The target is a TetR-family bacterial regulatory protein from Streptomyces: MHWSPSLTEAGVGPGTLYRHFPTREALLAAVLQTRSEELVARRADIAQLSDPSEALRQWLRAMEEYFSAFSGLPEPLMTAAKAQEPDNPLTLPCDTLIATTDEYVRAAQLAGHVRPSVKGYDLFLAAIAVAWISGTGATEEESLGRLRMLVESGYRERDDEA

The starting design is a 90-residue minibinder: GIRRLKVTVKDKKGKEFTLDNFEVPEGIEIDEKILEEAIVEAIEGQERGESIADILMKVKERLKEETDDPDEIRAIINIVIKALYEIKKQ

Predicted structure:
């Protein structure tokens, strides 16, 4: 089986690290790998956008949806992202998602849309937080929308017009 | 080589799901009864609100009792993950 160099390769290759699924993290990495094609497709759609602010916004939504696909995904991802242990099969997928987010942040910063102090890691965490709340099922979509707007207000660069 | 697999399962309410577009590397043999039972067990766990890690650990432990083939276990786990996602989208 051939894999394209992508988020899929950064996660888990077929038939190697996860043949026996020795840990819960290995099973969660398989969950992320199985869904990676949808995230790659979403990223290709985002690449059609000419506005770096909109591209970043759409990428944050794509990550939120990716993290909220199943109950129990956000917390182990946050733990793996913080610890960055090389033997944790979630480390590389998290590092890849953070690096990808940083690319969108830098593009929007170059366009003057995003504050220079914002890091991809910050918005990766924000996407996990929204996904975690969304996954509870207890929060209305309108309230989640307002939460996303609060996050956006925090990262947008203020200009003289604001 | 890749072959495609189609599976029909029922949830505990009798609702039938036809799940297709599963891709399995050629040379990996999957016992369809074991696969169906794994998918049903996973659906029941999702309906109980179990976390995906808990669901898949239970499925893995059951599969280890049914087969010694690690390639079959891996293939079934990947199919189960896709099946749960497809059902959740509905």
């Amino acid at each position: 089986m051939h894999w394209s160099p992508s988020l899929t390769e950064a996660g888990v290759g077929p038939g190697t690290l996860y043949r026996h699924f020795p840990t819960r993290e290995a099973l969660l990495a398989a969950v992320l790998q199985t869904r990676s094609e949808e995230l790659v497709a979403r990223r290709a759609d985002i690449a059609q956008l000419s506005d770096p602010s909109e591209a970043l916004r759409q990428w944050l939504r794509a990550m939120e949806e990716y993290f909220s696909a199943f109950s129990g995904l956000p917390e182990p991802l946050m733990t793996a992202a913080k610890a960055q242990e090389p033997d944790n099969p979630l480390t590389l997928p998290c590092d890849t998602l953070i690096a990808t987010t940083d690319e969108y942040v830098r593009a929007a910063q170059l366009a003057g849309h995003v504050r220079p102090s914002v890091k991809g890691y910050d918005l990766f965490l924000a996407a996990i937080a929204v996904a975690w709340i969304s996954g509870t099922g207890a929060t209305e979509e309108e309230s989640l929308g307002r939460l996303r707007m609060l996050v956006e207000s925090g990262y947008r660069e203020r200009d003289d017009e604001a | 080589g890749i072959r495609r697999l189609k599976v029909t399962v029922k949830d505990k309410k009798g609702k039938e799901f036809t799940l297709d577009n599963f891709e399995v590397p050629e040379g990996i043999e999957i016992d369809e009864k074991i696969l169906e039972e794994a998918i049903v067990e996973a659906i029941e766990g999702q309906e109980r609100g179990e976390s995906i890690a808990d669901i898949l650990m239970k499925v893995k432990e059951r599969l280890k009792e049914e087969t010694d083939d690690p390639d079959e276990i891996r293939a079934i786990i990947n199919i189960v993950i896709k099946a749960l996602y497809e059902i959740k989208k509905q």

The site combines target helices with loops around Phe21 and Phe70. The binder's second helix lies against target Arg24, Leu27 and Leu28, while its third runs from target Phe21 across Ala30, Val31 and Thr34 to Phe70. All structures and outcomes described here are computed rather than measured. Each variant carries mutations in the binder and is compared with the working design, the best one so far.

In the Lys60→Glu, Asp71→Phe, Arg74→Met variant, the binder's predicted hold on the target is far weaker. Originally, Lys60 hydrogen-bonds to the backbone of target Phe21, Arg74 grazes target Tyr18 and Arg19, and Asp71 has no stable contact. The variant cannot be placed reliably on the target. Glutamate cannot donate lysine's hydrogen bond, but any of the three mutations could be responsible.

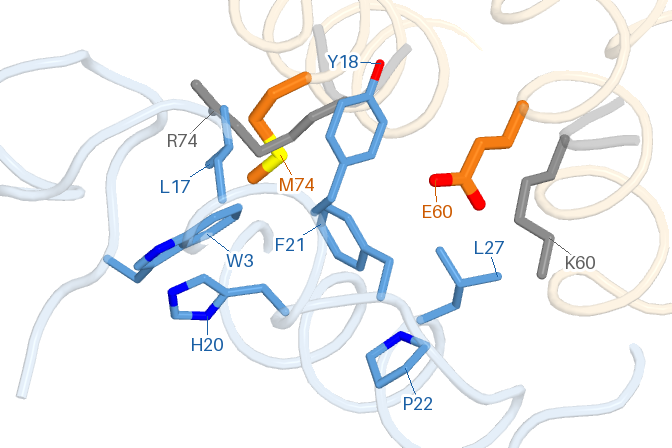
Arg74→Met and Lys60→Glu near target Tyr18, His20 and Phe21, with old side chains gray, new ones orange and target residues blue. Throughout, dashed lines are the polar contacts of just the one model drawn; the discussion ignores those that don't recur across predictions.

Lys82→Gln, in the third helix, is predicted to reduce affinity. Both side chains rest against target Thr34, so the contacts do not explain the loss. Lys82 stays.

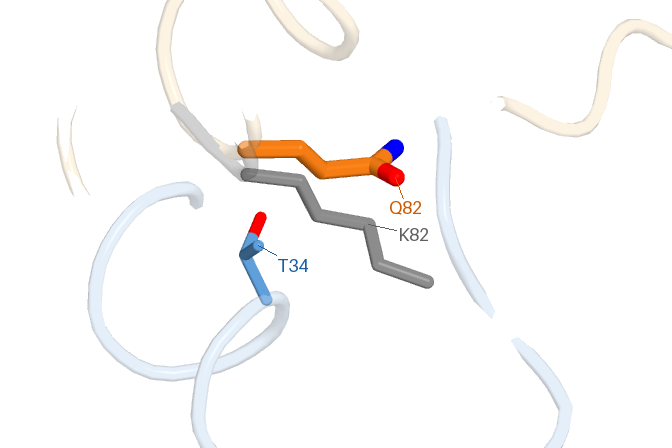
Lys82→Gln beside target Thr34.

With Ile77→Val, Leu84→Phe and Tyr85→His, computed affinity falls sharply. In the working design, Ile77 meets target Phe21 and Leu84 meets target Phe70. Tyr85 lies against target Ala69 and Phe70 and hydrogen-bonds to target Arg35 and Glu38. No dependable binding mode remains, perhaps because shortening two side chains and enlarging another spoils the fit of the third helix.

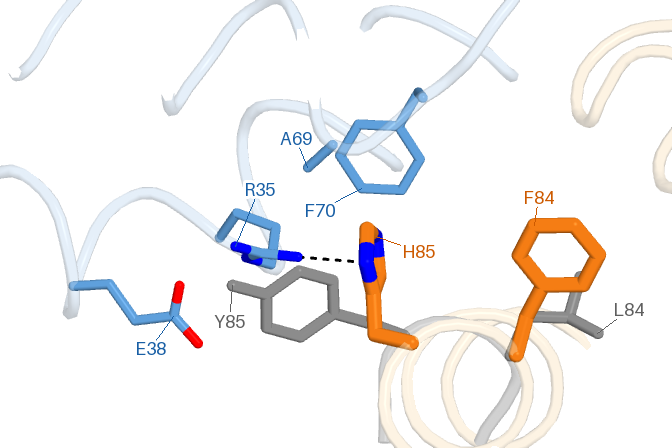
Tyr85→His and Leu84→Phe near target Arg35, Glu38, Ala69 and Phe70.

Applied alone, Ile77→Met is predicted to be highly detrimental to binding. Isoleucine sits against the ring of target Phe21, whereas with methionine the binder's placement becomes uncertain. Both are hydrophobic, which suggests that isoleucine's compact, branched shape matters.

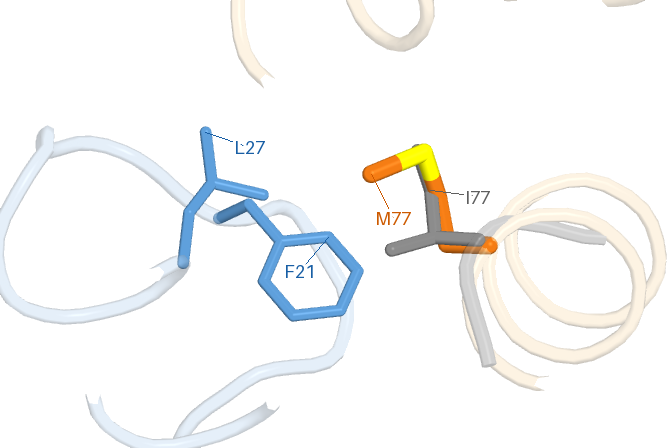
Ile77→Met, laid onto the working design's pose, near target Phe21 and Leu27.

One would expect the Gln46→Leu variant to bind far more weakly than the working design. Gln46, in the first helix, only brushes target Phe70, yet the leucine variant has no well-defined complex. So slight a contact does not account for so large an effect.

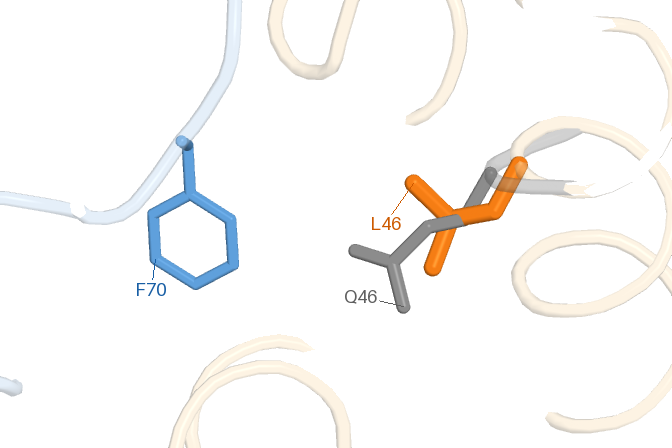
Gln46→Leu, laid onto the working design's pose, beside target Phe70.

In the Ile77→Asp variant, the modelled hold on the target is much weaker. Packing against target Phe21 gives way to an unreliable placement, plausibly because a carboxylate is costly to bury against an aromatic ring. The starting sequence remains the working design.

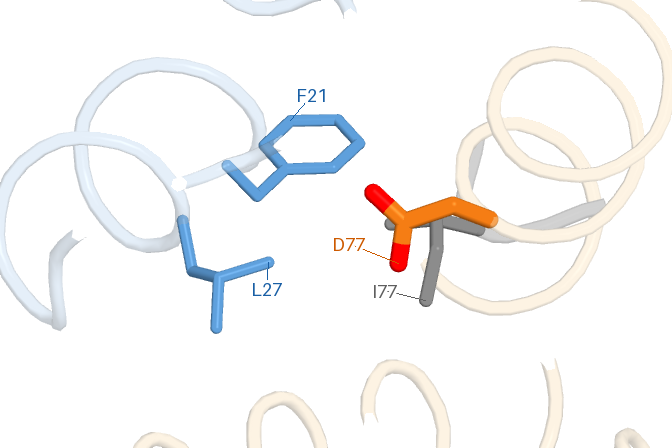
Ile77→Asp, laid onto the working design's pose, near target Phe21 and Leu27.

Lys60→Gln, in the second helix, is predicted to enhance affinity. Glutamine keeps the hydrogen bond to the backbone of target Phe21 and adds packing against target His20 and Phe21. Elsewhere, binder Lys64 now meets target His20, and binder Pro70 meets target Arg19. A neutral amide may settle against this loop more easily than a charged amine while still donating a hydrogen bond. Gln60 is carried forward.

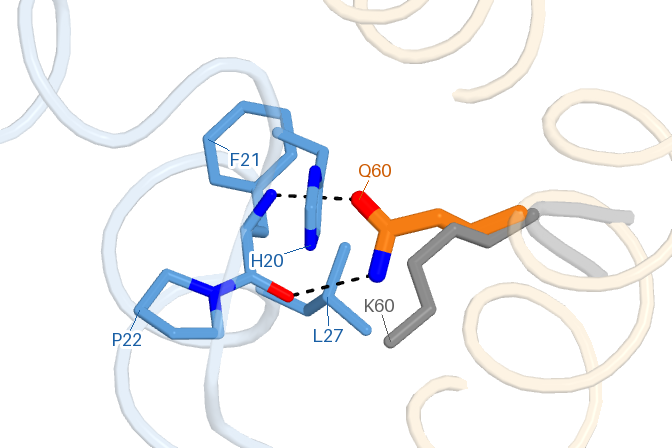
Lys60→Gln near target His20, Phe21, Pro22 and Leu27.

The Asn78→Leu variant's computed affinity is roughly maintained. Either side chain at this third-helix position only skims target Phe21, Ala30 and Thr34, so the added hydrophobic surface seems to find little to cover. Binder Lys82 also loses its contact with target Thr34. The mutation is not kept.

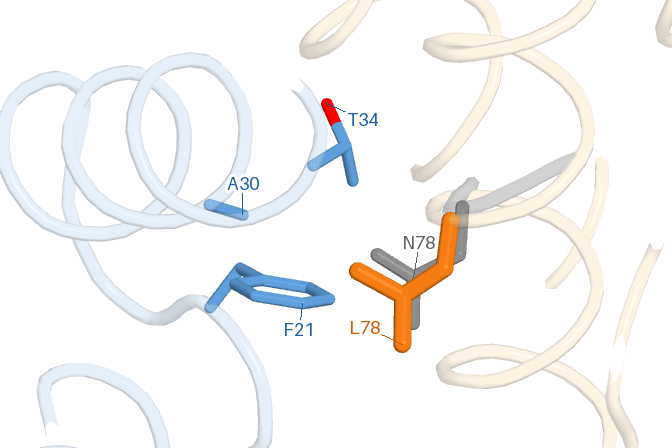
Asn78→Leu near target Phe21, Ala30 and Thr34.

Applied together, Asp54→Trp, Ile73→Glu and Leu84→Phe are predicted to be very harmful to binding. Beforehand, Asp54 forms a salt bridge with target Arg24, Ile73 lightly touches target His20, and Leu84 lies against target Phe70. Afterward, no convincing complex emerges. Losing the salt bridge is a plausible cause, but it cannot be separated from the other changes.

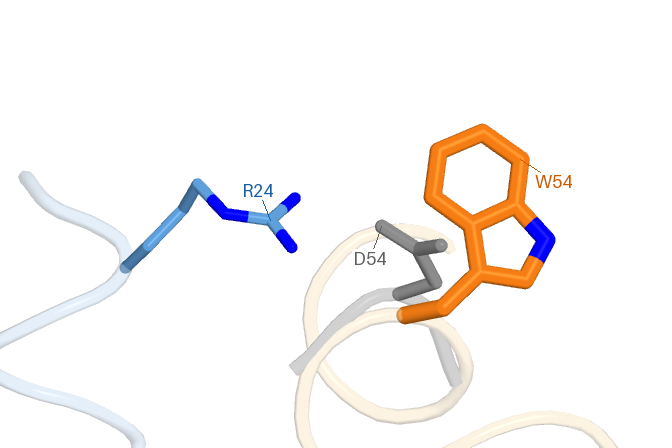
Asp54→Trp, laid onto the working design's pose, beside target Arg24.

One would expect the Ser51→Asp, Lys64→Leu, Arg74→Lys variant to bind more tightly. Ser51, in the loop before the second helix, has only glancing contacts, whereas aspartate hydrogen-bonds to target Ser71 and nestles against it and Gly72. Position 64 shifts from target His20 to Arg19, and Lys74 adds target His20 to the Phe21 contact that arginine makes.

Binder Glu61 also gains a salt bridge with target Arg19, and binder Gln60 trades target His20 for Arg19. Binder Met57 and Pro70 lose their packing against target Arg24 and Arg19, respectively. The gain may come from a better fit to both target loops, and all three mutations enter the working design.

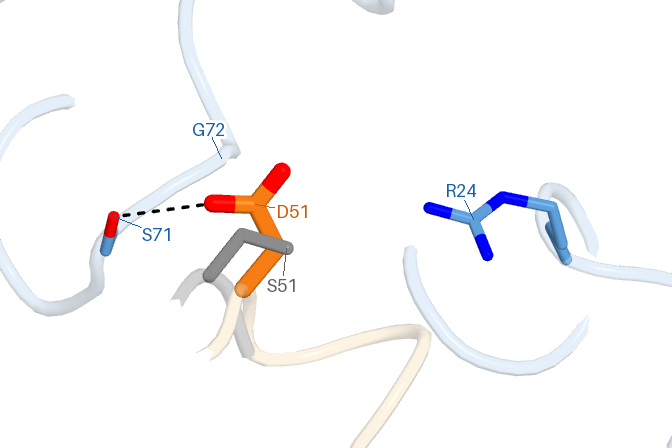
Ser51→Asp near target Arg24, Ser71 and Gly72.

In the Ala53→Leu variant, the predicted hold is far weaker. Alanine, in the second helix, fits against target Arg24 and Leu28. Leucine leaves Arg24 and reaches target Leu27, Leu28 and Pro76, while binder Gln60 loses target Arg19. Despite the new hydrophobic contacts, the extra bulk probably keeps the helix from seating well.

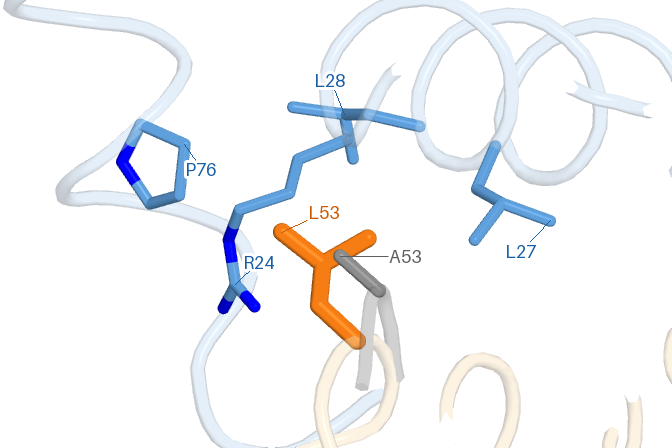
Ala53→Leu among target Arg24, Leu27, Leu28 and Pro76.

Asp68→Ser, in the loop between the second and third helices, is predicted to be about neutral for affinity. Neither residue contacts the target consistently. Binder Met57 regains target Arg24 and binder Leu64 moves to target Leu17, but binder Gln60, Glu61 and Leu64 all release target Arg19. These shifts may offset one another, and Asp68 stays.

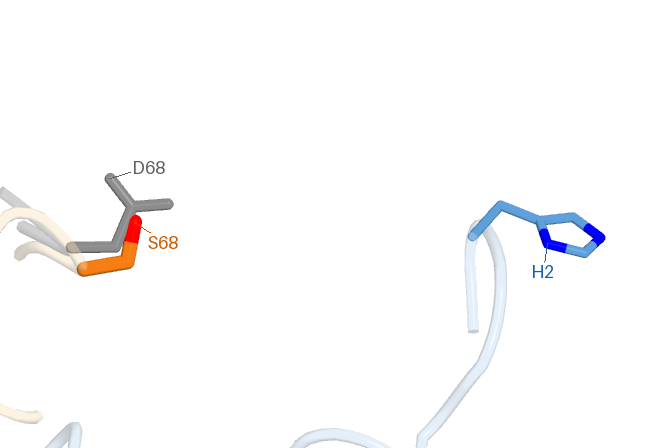
Asp68→Ser shown with target His2.

The Lys88→Arg variant's computed affinity is essentially unchanged. Both residues lie against target Ala69 at the end of the third helix. Arginine adds a hydrogen bond to that residue's backbone, but binder Asp51 loses its bond to target Ser71, possibly an even exchange. Lys88 is retained.

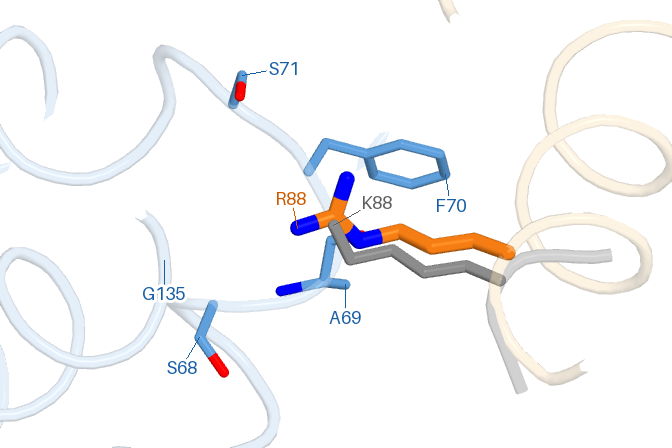
Lys88→Arg near target Ser68, Ala69, Phe70 and Ser71.

Applied as a set, Ala53→Asp, Asp68→Leu and Lys82→Tyr are predicted to be strongly detrimental to binding. Ala53 had fitted against target Arg24 and Leu28, and Lys82 against target Thr34, while Asp68 had no lasting partner. The variant has no reliable position on the target. A charge crowded beside target Leu28 could be at fault, as could a bulky ring beside target Thr34.

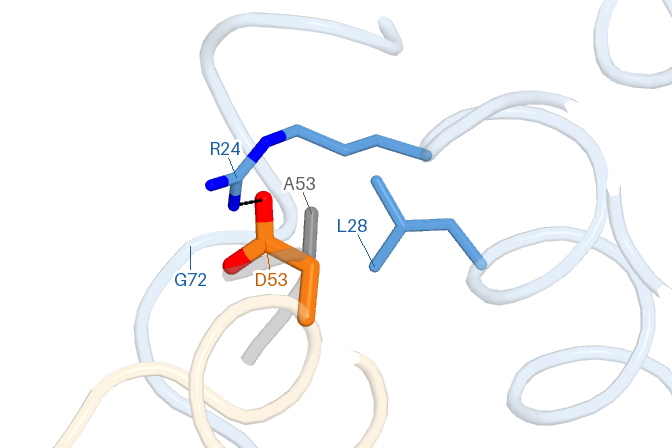
Ala53→Asp near target Arg24, Leu28 and Gly72.

One would expect the Ala53→Gly variant to bind more tightly than the working design. Glycine gives up most of alanine's contact with target Arg24 and Leu28, but binder Asp51 now forms a salt bridge with that arginine, binder Met57 packs against it, and binder Ile77 reaches target Leu27. Some packing is lost, between binder Asp51 and target Ser71 and between binder Gln60 and target Arg19 and Phe21. Glycine usually costs helix stability, but here removing a methyl group may permit a closer approach. Gly53 is carried forward.

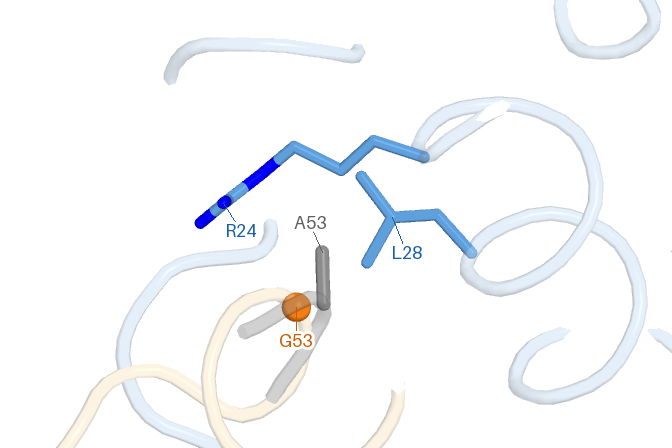
Ala53→Gly beside target Arg24 and Leu28.

In the Leu64→Lys variant, which restores the starting residue, the modelled hold is weaker. Leucine rests against target Arg19, whereas lysine finds no stable partner. Binder Pro70 also loses target Tyr18, although binder Gln60 regains packing against target Phe21. This reversal isolates a benefit of Leu64, which stays. Leucine probably suits the aliphatic part of the arginine, whose charge would repel lysine.

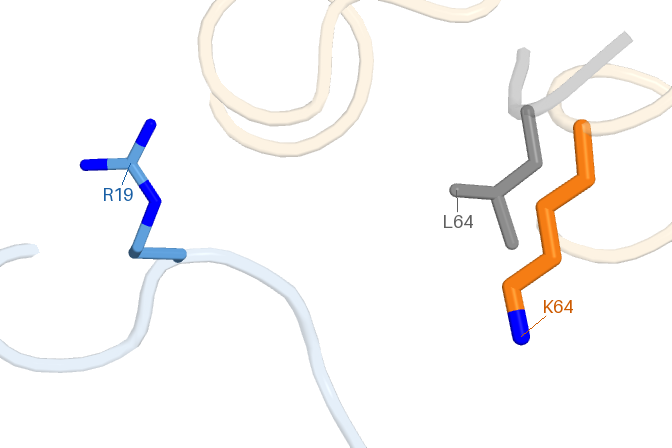
Leu64→Lys beside target Arg19.

The best design carries Ser51→Asp, Ala53→Gly, Lys60→Gln, Lys64→Leu and Arg74→Lys. Its complex is modelled with confidence, and it is predicted to bind far better than the starting design: GIRRLKVTVKDKKGKEFTLDNFEVPEGIEIDEKILEEAIVEAIEGQERGEDIGDILMKVQERLLEETDDPDEIKAIINIVIKALYEIKKQ

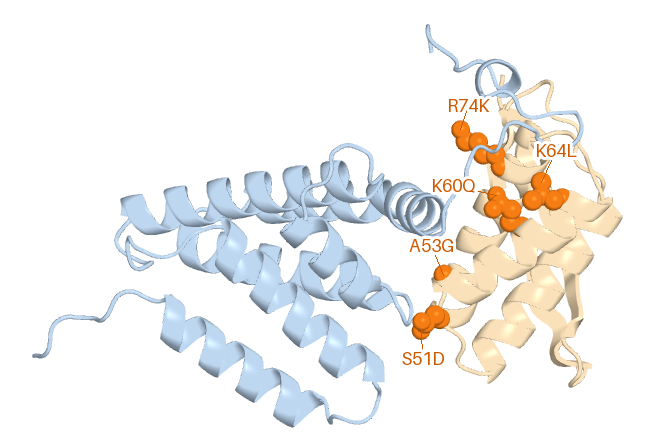
The final complex, with the target pale blue, the binder pale orange and side chains that differ from the start as orange spheres.

Against this target, the predictions favor a hydrophobic center. Binder Ile52 and Leu84 cover target Phe70, binder Leu56, Met57 and Ile77 cover target Leu27, and binder Ile81 covers target Ala30, Val31 and Thr34. Position 77, which also meets target Phe21, prefers isoleucine to methionine or aspartate. Binder Tyr85 supplies both packing and hydrogen bonds at target Arg35 and Glu38, though it is never mutated alone.

Around that center, the favored design sets acidic Asp51 and Asp54 against target Arg24, and Glu61 against target Arg19. It has glycine at position 53, a neutral hydrogen-bond donor at 60 for the backbone of target Phe21, and a nonpolar side chain at 64. The predictions argue against bulk at binder position 53, lysine at 64, glutamine at 82 and leucine at 46, the last a reminder that a residue with little direct contact is not necessarily free to change.